Student: The target is damage-inducible protein CinA from a Chloroflexota bacterium: MKLESVSFPEPVLGLAEQLGNQLRQRGWTCATAESCTGGGIAYAITQIAGSSDYLTGGFVTYSNEAKVRVLGVRHSTLDRVGAVSEECAAEMAAGARRALGVEVAISSTGIAGPSGATARKPVGLVYIAVALPDRVETRKLALSGHRATIMQSAIHEALALAVHLTRDRSPMNTEQESE

The starting minibinder is: MSKKEERLERLLEIAKIIMEGWLPLQDIFDELEDSKDKSKEIKELLEIIEEEMEELGKARNKAQKKYDELSQ

Here is the predicted structure of the unmutated complex.
């Protein structure tokens, strides 16, 4: 019997495969620091055979206490701007990178709904971050649909950001010999 | 498409449109708050923008709740 629906559609798995290829090209490893995606970023990566070569591990820090204790998210960040914030996503990614000694860490924090939203942080607000050896990049997402759709979209965008930031771009060699 | 499916799609579209309005307001709020201009005029604009963001956020959450209830 063929299953007609999948938790990870082809674009997500394609991004996970591309990320793995790019990490291998760099000799890099990666980790995840997930909240609203519930481990789905790591799970998508594990669907690629051989991903244990570059996926070191991940954290699902669903509570604020876990973010502080496990990932070193600052209490002041949580007090000032909350867990659903650019700053928290960045600290989660940086924390996972330090904790596991990897080159790349991918984080997610947000409100997949139906509960957990406020007027200032509505359902569908998600922040993702990718920490690299030299910087941390964040993105603010406004996602739509029911809970599962919002989670899947966040996973897609997190992997897409990681793929974008790990793409190897070498200057084109313009030296040529004409003989 | 059934009438129920049409209503569900409309609710998702409404929620999306509300968020499309909410995001630029948050961007402008952050930009003005980060500026070094602490004038009375800027502070008054921040309050207005914050109130509008809150109303849009409530509307977004209400649309989501109606969507979830109808889709059960």
């Amino acid at each position: 019997m063929k299953l007609e629906s999948v938790s990870f559609p082809e674009p997500v798995l394609g991004l996970a495969e591309q990320l793995g290829n790019q990490l291998r090209q760099r000799g890099w490893t990666c980790a995840t620091a997930e909240s609203c995606t519930g481990g789905g970023i790591a799970y998508a990566i594990t669907q690629i055979a051989g991903s244990s070569d570059y996926l070191t591990g991940g954290f699902v820090t669903y509570s604020n206490e876990a973010k502080v204790r496990v990932l070193g998210v600052r209490h002041s960040t949580l007090d000032r701007v909350g867990a659903v914030s650019e700053e928290c996503a960045a600290e989660m990614a940086a924390g996972a990178r330090r904790a596991l000694g990897v080159e790349v860490a991918i984080s997610s924090t947000g409100i997949a709904g139906p509960s957990g939203a406020t007027a200032r942080k509505p359902v569908g607000l998600v922040y993702i971050a990718v920490a690299l050896p030299d910087r941390v990049e964040t993105r603010k997402l406004a996602l739509s649909g029911h809970r599962a759709t919002i989670m899947q979209s966040a996973i897609h965008e997190a992997l897409a950001l990681a793929v974008h930031l790990t793409r190897d771009r070498s200057p084109m060699n313009t030296e040529q010999e004409s003989e | 498409m059934s009438k129920k499916e049409e209503r569900l799609e409309r609710l998702l579209e409404i929620a999306k449109i509300i968020m499309e309005g909410w995001l630029p307001l948050q961007d402008i709020f952050d930009e003005l708050e980060d500026s070094k201009d602490k004038s009375k005029e800027i502070k008054e604009l921040l309050e207005i923008i914050e109130e509008e963001m809150e109303e849009l956020g409530k509307a977004r959450n209400k649309a989501q709740k109606k969507y979830d209830e109808l889709s059960q």

Tutor: All structures and binding outcomes here are computed predictions, not experimental measurements.

Student: The first trial makes the binder replacements L23→I and Q64→E. L23 rests against target K140 and A142, while Q64 touches target V123 and hydrogen-bonds to the G145 backbone. Is the variant a stronger binder than the starting design?

Tutor: No, it is predicted to be far weaker. It has no reliable bound structure, so contacts cannot tell us which replacement is responsible. The starting design remains the baseline.

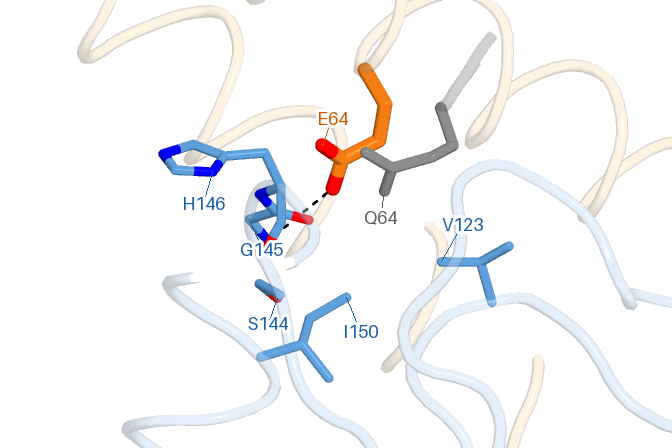
Q64→E near target V123, G145 and H146, with the old side chain gray, the new one orange and target residues blue. Each close-up shows one of several predicted models, with close polar atoms joined by dashes; the text counts only contacts that most of the models share.

Student: Next come Q26→S, D27→N and E50→N. Q26 hydrogen-bonds to target Y127 and touches K140, while D27 and E50 form salt bridges with target K140 and R120, respectively. Does this retain, exceed or fall short of the baseline's binding?

Tutor: Predicted binding far exceeds it, and this becomes the baseline. S26 and N27 both hydrogen-bond to target K140, which gains a salt bridge with binder D30. N50 hydrogen-bonds to target R120, and binder K16 reaches target S144. Binder R60 shifts a hydrogen bond from the backbone of target L143 to that of G145, which binder Q64 releases. Compact polar groups may fit better around the lysine, though no replacement is tested alone.

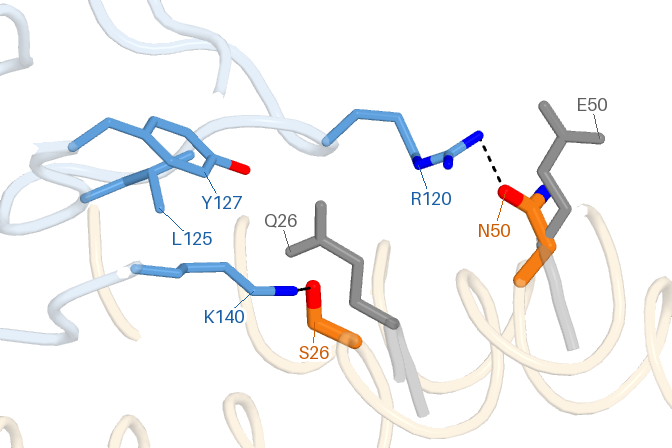
Q26→S and E50→N with target R120, Y127 and K140.

Student: Binder A15 has no steady contact with the target. Would A15→S be worth keeping?

Tutor: Not especially; predicted binding barely changes, so A15 stays. The serine only grazes target S144, probably too lightly to matter.

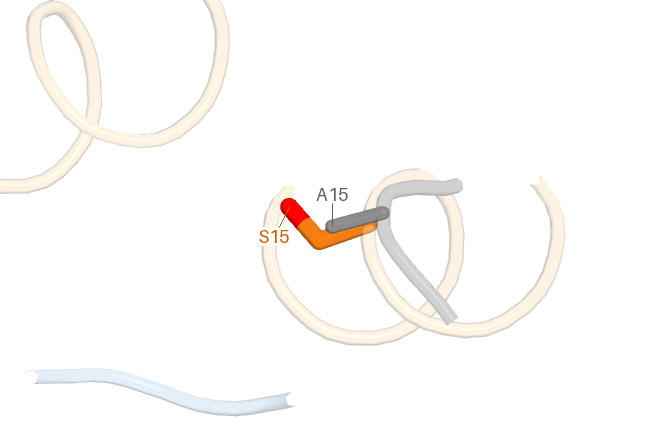
A15→S, with no target residue close enough to draw.

Student: M19 packs against target P122 and A142, and D68 brushes target P114. Do M19→D and D68→Q make a stronger binder?

Tutor: No, a far weaker one in the predictions, and neither is kept. Q68 settles against target P114, but D19 touches only target A142, and binder R60 loses its packing against target V123. Putting a short, charged side chain on a nonpolar patch is the likely cost, although the pair isn't separated.

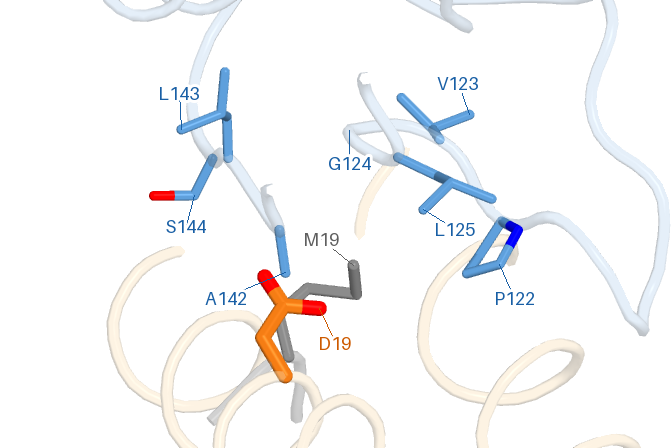
M19→D among target P122, L125 and A142.

Student: N27 hydrogen-bonds to target K140. Does N27→P match the baseline, surpass it or fall short?

Tutor: Modelled binding falls far short, so N27 stays. Proline hardly reaches target K140, and binder R60 loses its bond to target G145. Besides lacking a polar side chain, proline has no backbone NH and probably distorts the first helix.

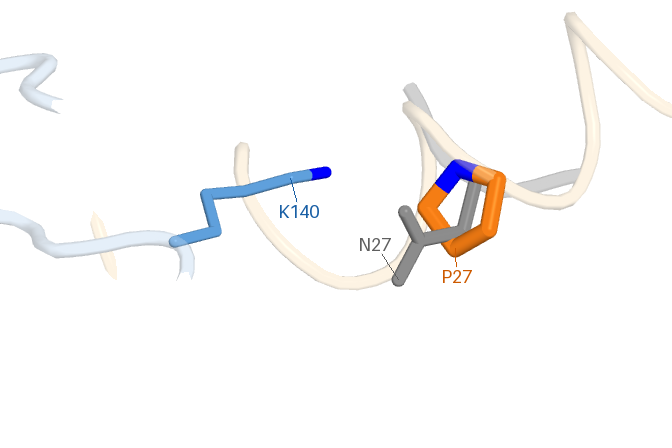
N27→P beside target K140, with the old binder laid onto the new pose.

Student: K16 lies against target S144, and E54 against target A119. Would K16→R with E54→D be worth adopting?

Tutor: No, predicted binding declines. Both replacements preserve their charge and their target partner, so the contacts don't explain the loss.

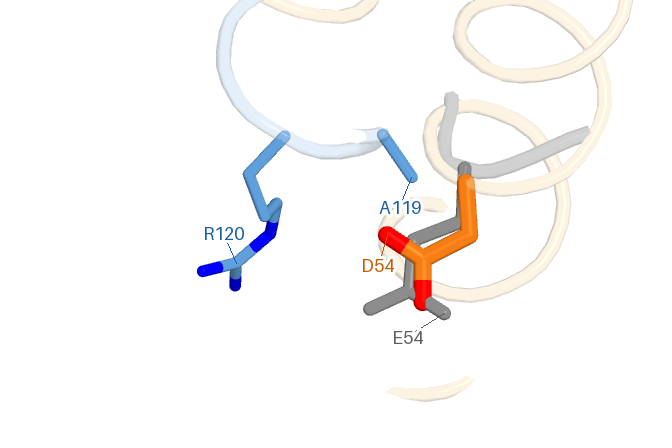
E54→D beside target A119 and R120.

Student: Now take L12→Y, K16→T and N61→V. L12 touches target G145, and K16 target S144. N61 hydrogen-bonds to the target backbone at T118 and V123 and rests on P122. Is this variant stronger?

Tutor: No, it is expected to bind far more weakly, and the baseline stands. No dependable pose emerges. Valine cannot make asparagine's side-chain hydrogen bonds, a plausible cause, but the other replacements may contribute.

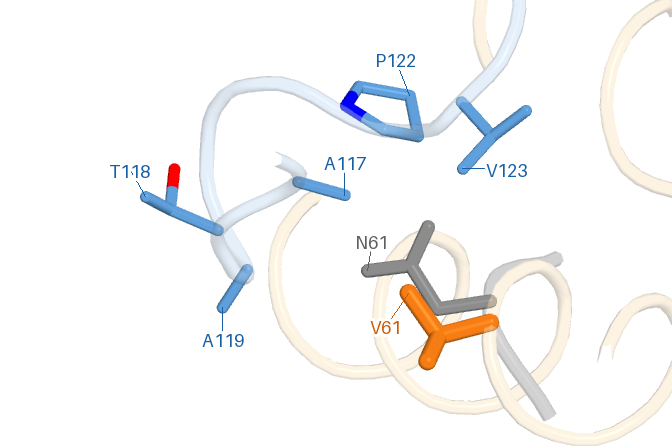
N61→V near target T118, P122 and V123.

Student: L23→I returns, now with D68→S. L23 contacts target K140 and A142, while D68 skims target P114. Is the baseline's binding retained, exceeded or missed?

Tutor: Computed binding falls short, and both are dropped. Each keeps its contacts, but binder R60 stops packing against target V123 and bonds to target L143 instead of G145. Both trials containing I23 lose ground, so branching close to the backbone may suit this helical position poorly, though neither trial isolates it.

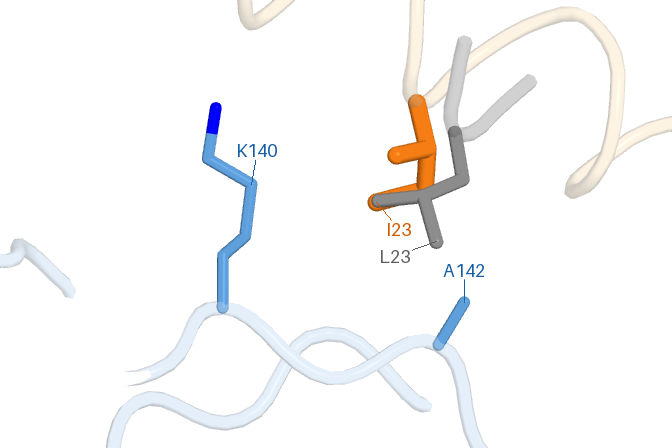
L23→I beside target K140 and A142.

Student: W22 covers target P122 and L125, and M53 lightly touches target A119 and R120. Would W22→Q and M53→Y be worth keeping?

Tutor: No, predicted binding drops sharply, and the binder cannot be placed with confidence. Losing tryptophan's broad ring from a nonpolar surface could explain it, as could crowding by the tyrosine.

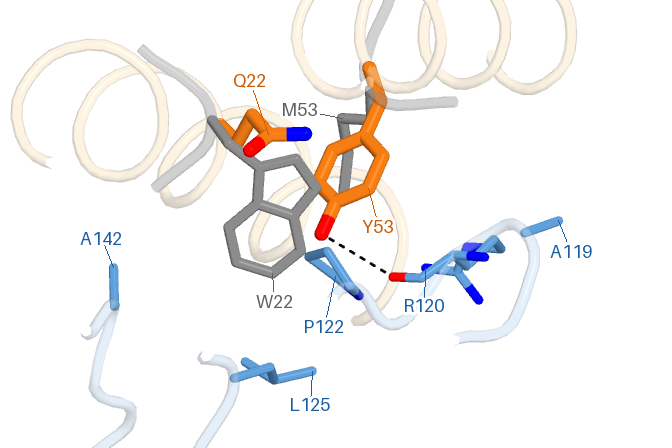
W22→Q and M53→Y with target A119, R120, P122 and L125.

Student: E54 leans on target A119. Does E54→L give a stronger binder?

Tutor: No, the two are predicted to be equivalent, so E54 stays. Leucine touches target R120 as well as A119, and binder S26 adds a backbone hydrogen bond with target K140, without evident benefit. A negative charge at binder position 54 seems dispensable.

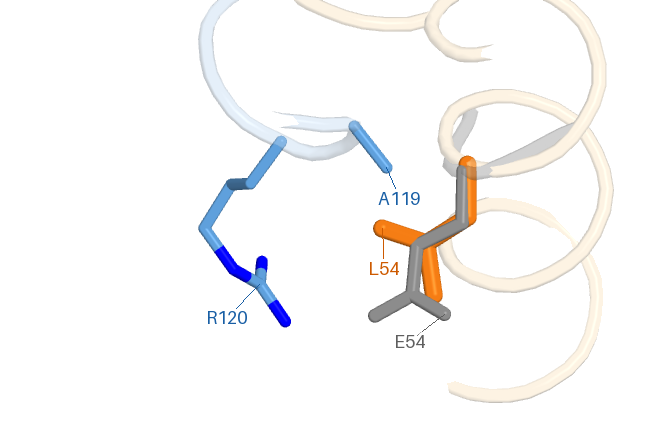
E54→L next to target A119 and R120.

Student: Consider K16→D, F29→W and M53→N. K16 contacts target S144, F29 lies against target R120, and M53 grazes target A119 and R120. Does binding hold, rise or fall?

Tutor: It holds in the predictions, and the baseline is unchanged. D16 keeps target S144 and adds a hydrogen bond to the G145 backbone, W29 stays on target R120, and N53 just brushes target A119. These positions may be tolerant, or gains and losses may cancel.

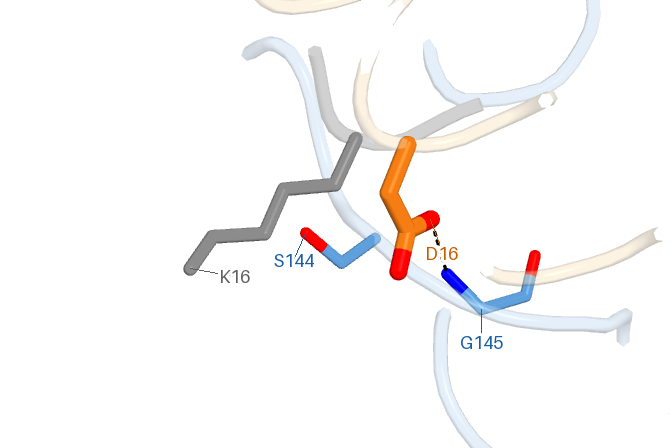
K16→D near target S144 and G145.

Student: S26 hydrogen-bonds to target K140. If S26→R were adopted, would it help?

Tutor: No, modelled binding declines, so S26 remains. The arginine hydrogen-bonds to the backbone of target R120 and packs against K140, but brings its positive charge close to both. Repulsion probably outweighs the new contacts.

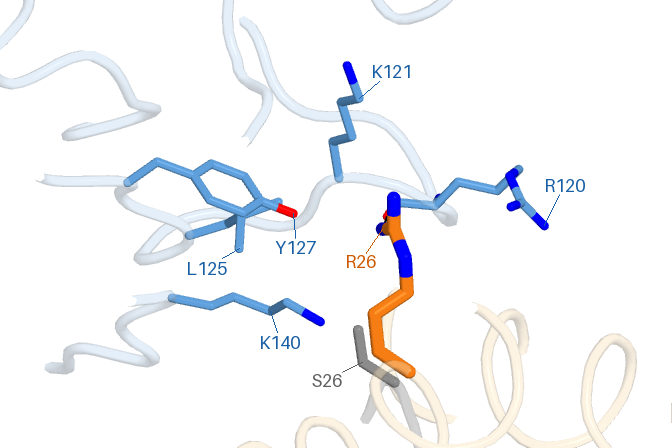
S26→R among target R120, Y127 and K140.

Student: What about M19→V, N61→Y and Y67→H? M19 sits on target P122 and A142, N61 bonds to the target backbone at T118 and V123, and Y67 meets target H146. Is binding stronger?

Tutor: No, it is predicted to be much weaker, and none is kept. Without a trustworthy pose, the cause is uncertain. Valine may lack methionine's reach, and tyrosine may be too large to sit where asparagine meets the loop.

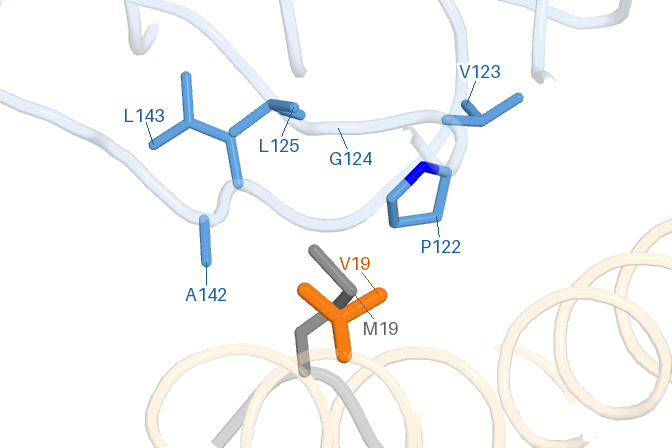
M19→V near target P122, L125 and A142.

Student: L12 rests on target G145, while M53 has only glancing contact with target A119 and R120. With L12→M and M53→L, does binding match, exceed or fall short of the baseline?

Tutor: It is predicted to exceed it, and both replacements enter the baseline. M12 still touches target G145, and L53 now packs against target R120. Leucine may suit the nonpolar stretch of the arginine side chain, but the gain belongs to the pair.

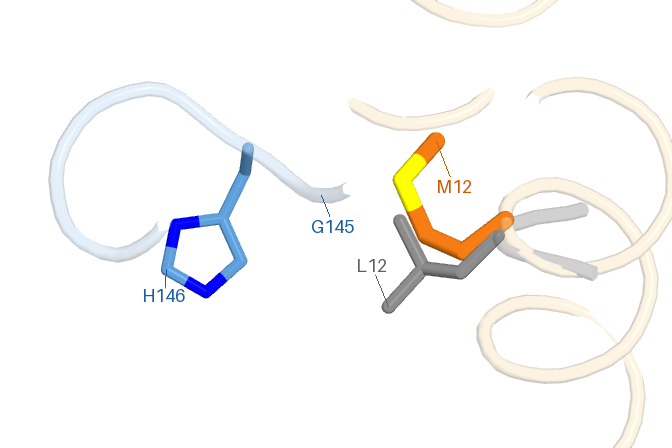
L12→M beside target G145 and H146.

Student: In this baseline, Q64 touches target V123. Would Q64→A be worth keeping?

Tutor: Yes, computed binding improves, and A64 joins the baseline. It packs against both target P114 and V123. Binder D68 also settles onto P114, and binder R60 regains its bond to the target L143 backbone. The glutamine had already lost its hydrogen bond, and trimming it probably lets the second helix sit closer.

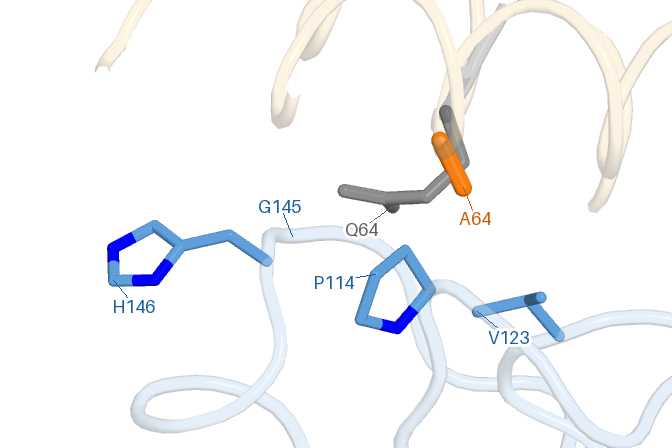
Q64→A with target P114, V123, G145 and H146.

Student: S26 hydrogen-bonds to target K140, and in the current baseline L53 only skims target A119 and R120. Do S26→G and L53→F make a stronger binder?

Tutor: No, predicted binding is far weaker, and neither is carried forward. F53 packs against target R120, which gains a salt bridge with binder E54, but G26 has no steady contact. Glycine removes the hydroxyl and may loosen the helix, though the bulky phenylalanine could share the blame.

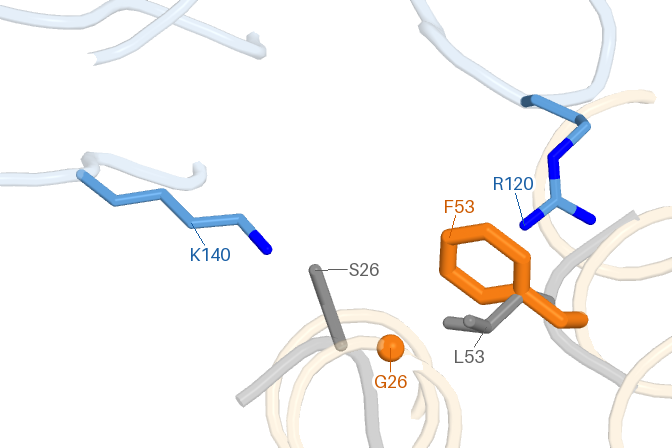
S26→G and L53→F with target R120 and K140.

Student: Take L23→F, N27→W and N61→D. L23 touches target K140 and A142, N27 bonds to that same lysine, and N61 bonds to the target backbone at T118 and V123. Is the baseline's binding retained, exceeded or missed?

Tutor: The prediction falls far short, so the baseline stands. F23 keeps its partners, but W27 loses target K140. D61 touches target A117 and P122 and still bonds to V123, but not T118, while binder K58 leaves target A119. Unlike asparagine, aspartate has no side-chain hydrogen-bond donor. The lost bonds probably matter, although no single replacement can be blamed.

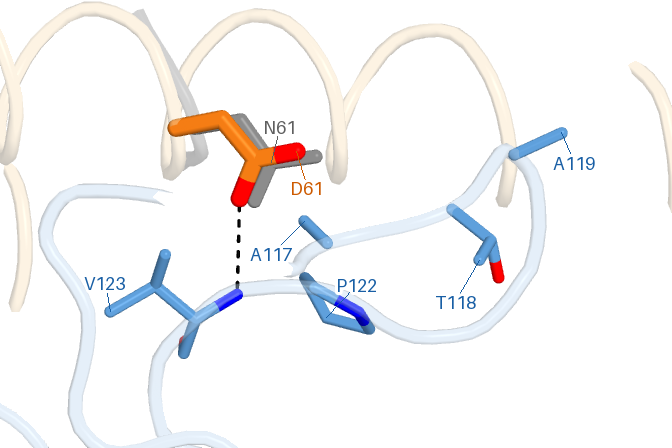
N61→D among target A117, T118, P122 and V123.

Student: Which design is best overall?

Tutor: The one carrying L12→M, Q26→S, D27→N, E50→N, M53→L and Q64→A. It has a confidently modelled interface and is predicted to bind far better than the start: MSKKEERLERLMEIAKIIMEGWLPLSNIFDELEDSKDKSKEIKELLEIINEELEELGKARNKAAKKYDELSQ

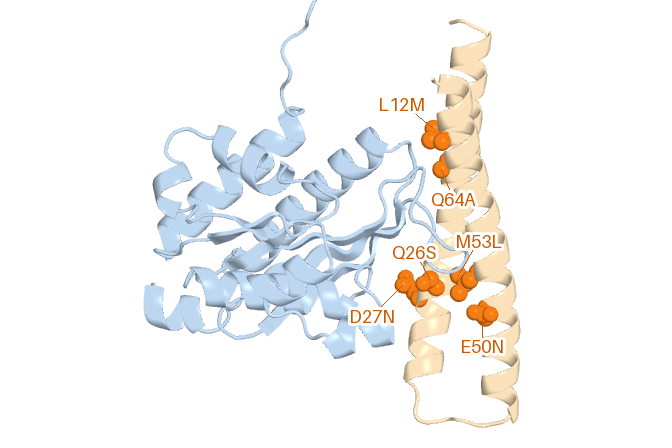
The final complex, with the target pale blue, the binder pale orange and side chains that differ from the start as orange spheres.

Student: What does this target want from a binder?

Tutor: On the binder's first helix, the predictions favor nonpolar M19, W22 and L23 over the patch formed by target P122, L125 and A142. Beside them, compact polar S26 and N27 and acidic D30 surround target K140.

On the second helix, they favor R60 and N61 hydrogen-bonding to the target's loop backbone, and a small residue at 64 against target P114 and V123. Binder N50 bonds to target R120, while M12 and Y67 pack around target G145 and H146. Binder positions 15 and 54 tolerate serine and leucine, respectively.

The predictions disfavor proline at binder position 27 and arginine at 26, near the target's positive charges. With less certainty, because the replacements come in groups, they also argue against shortening M19 or W22, isoleucine at 23, glycine at 26, aromatic rings at 53 and replacing N61.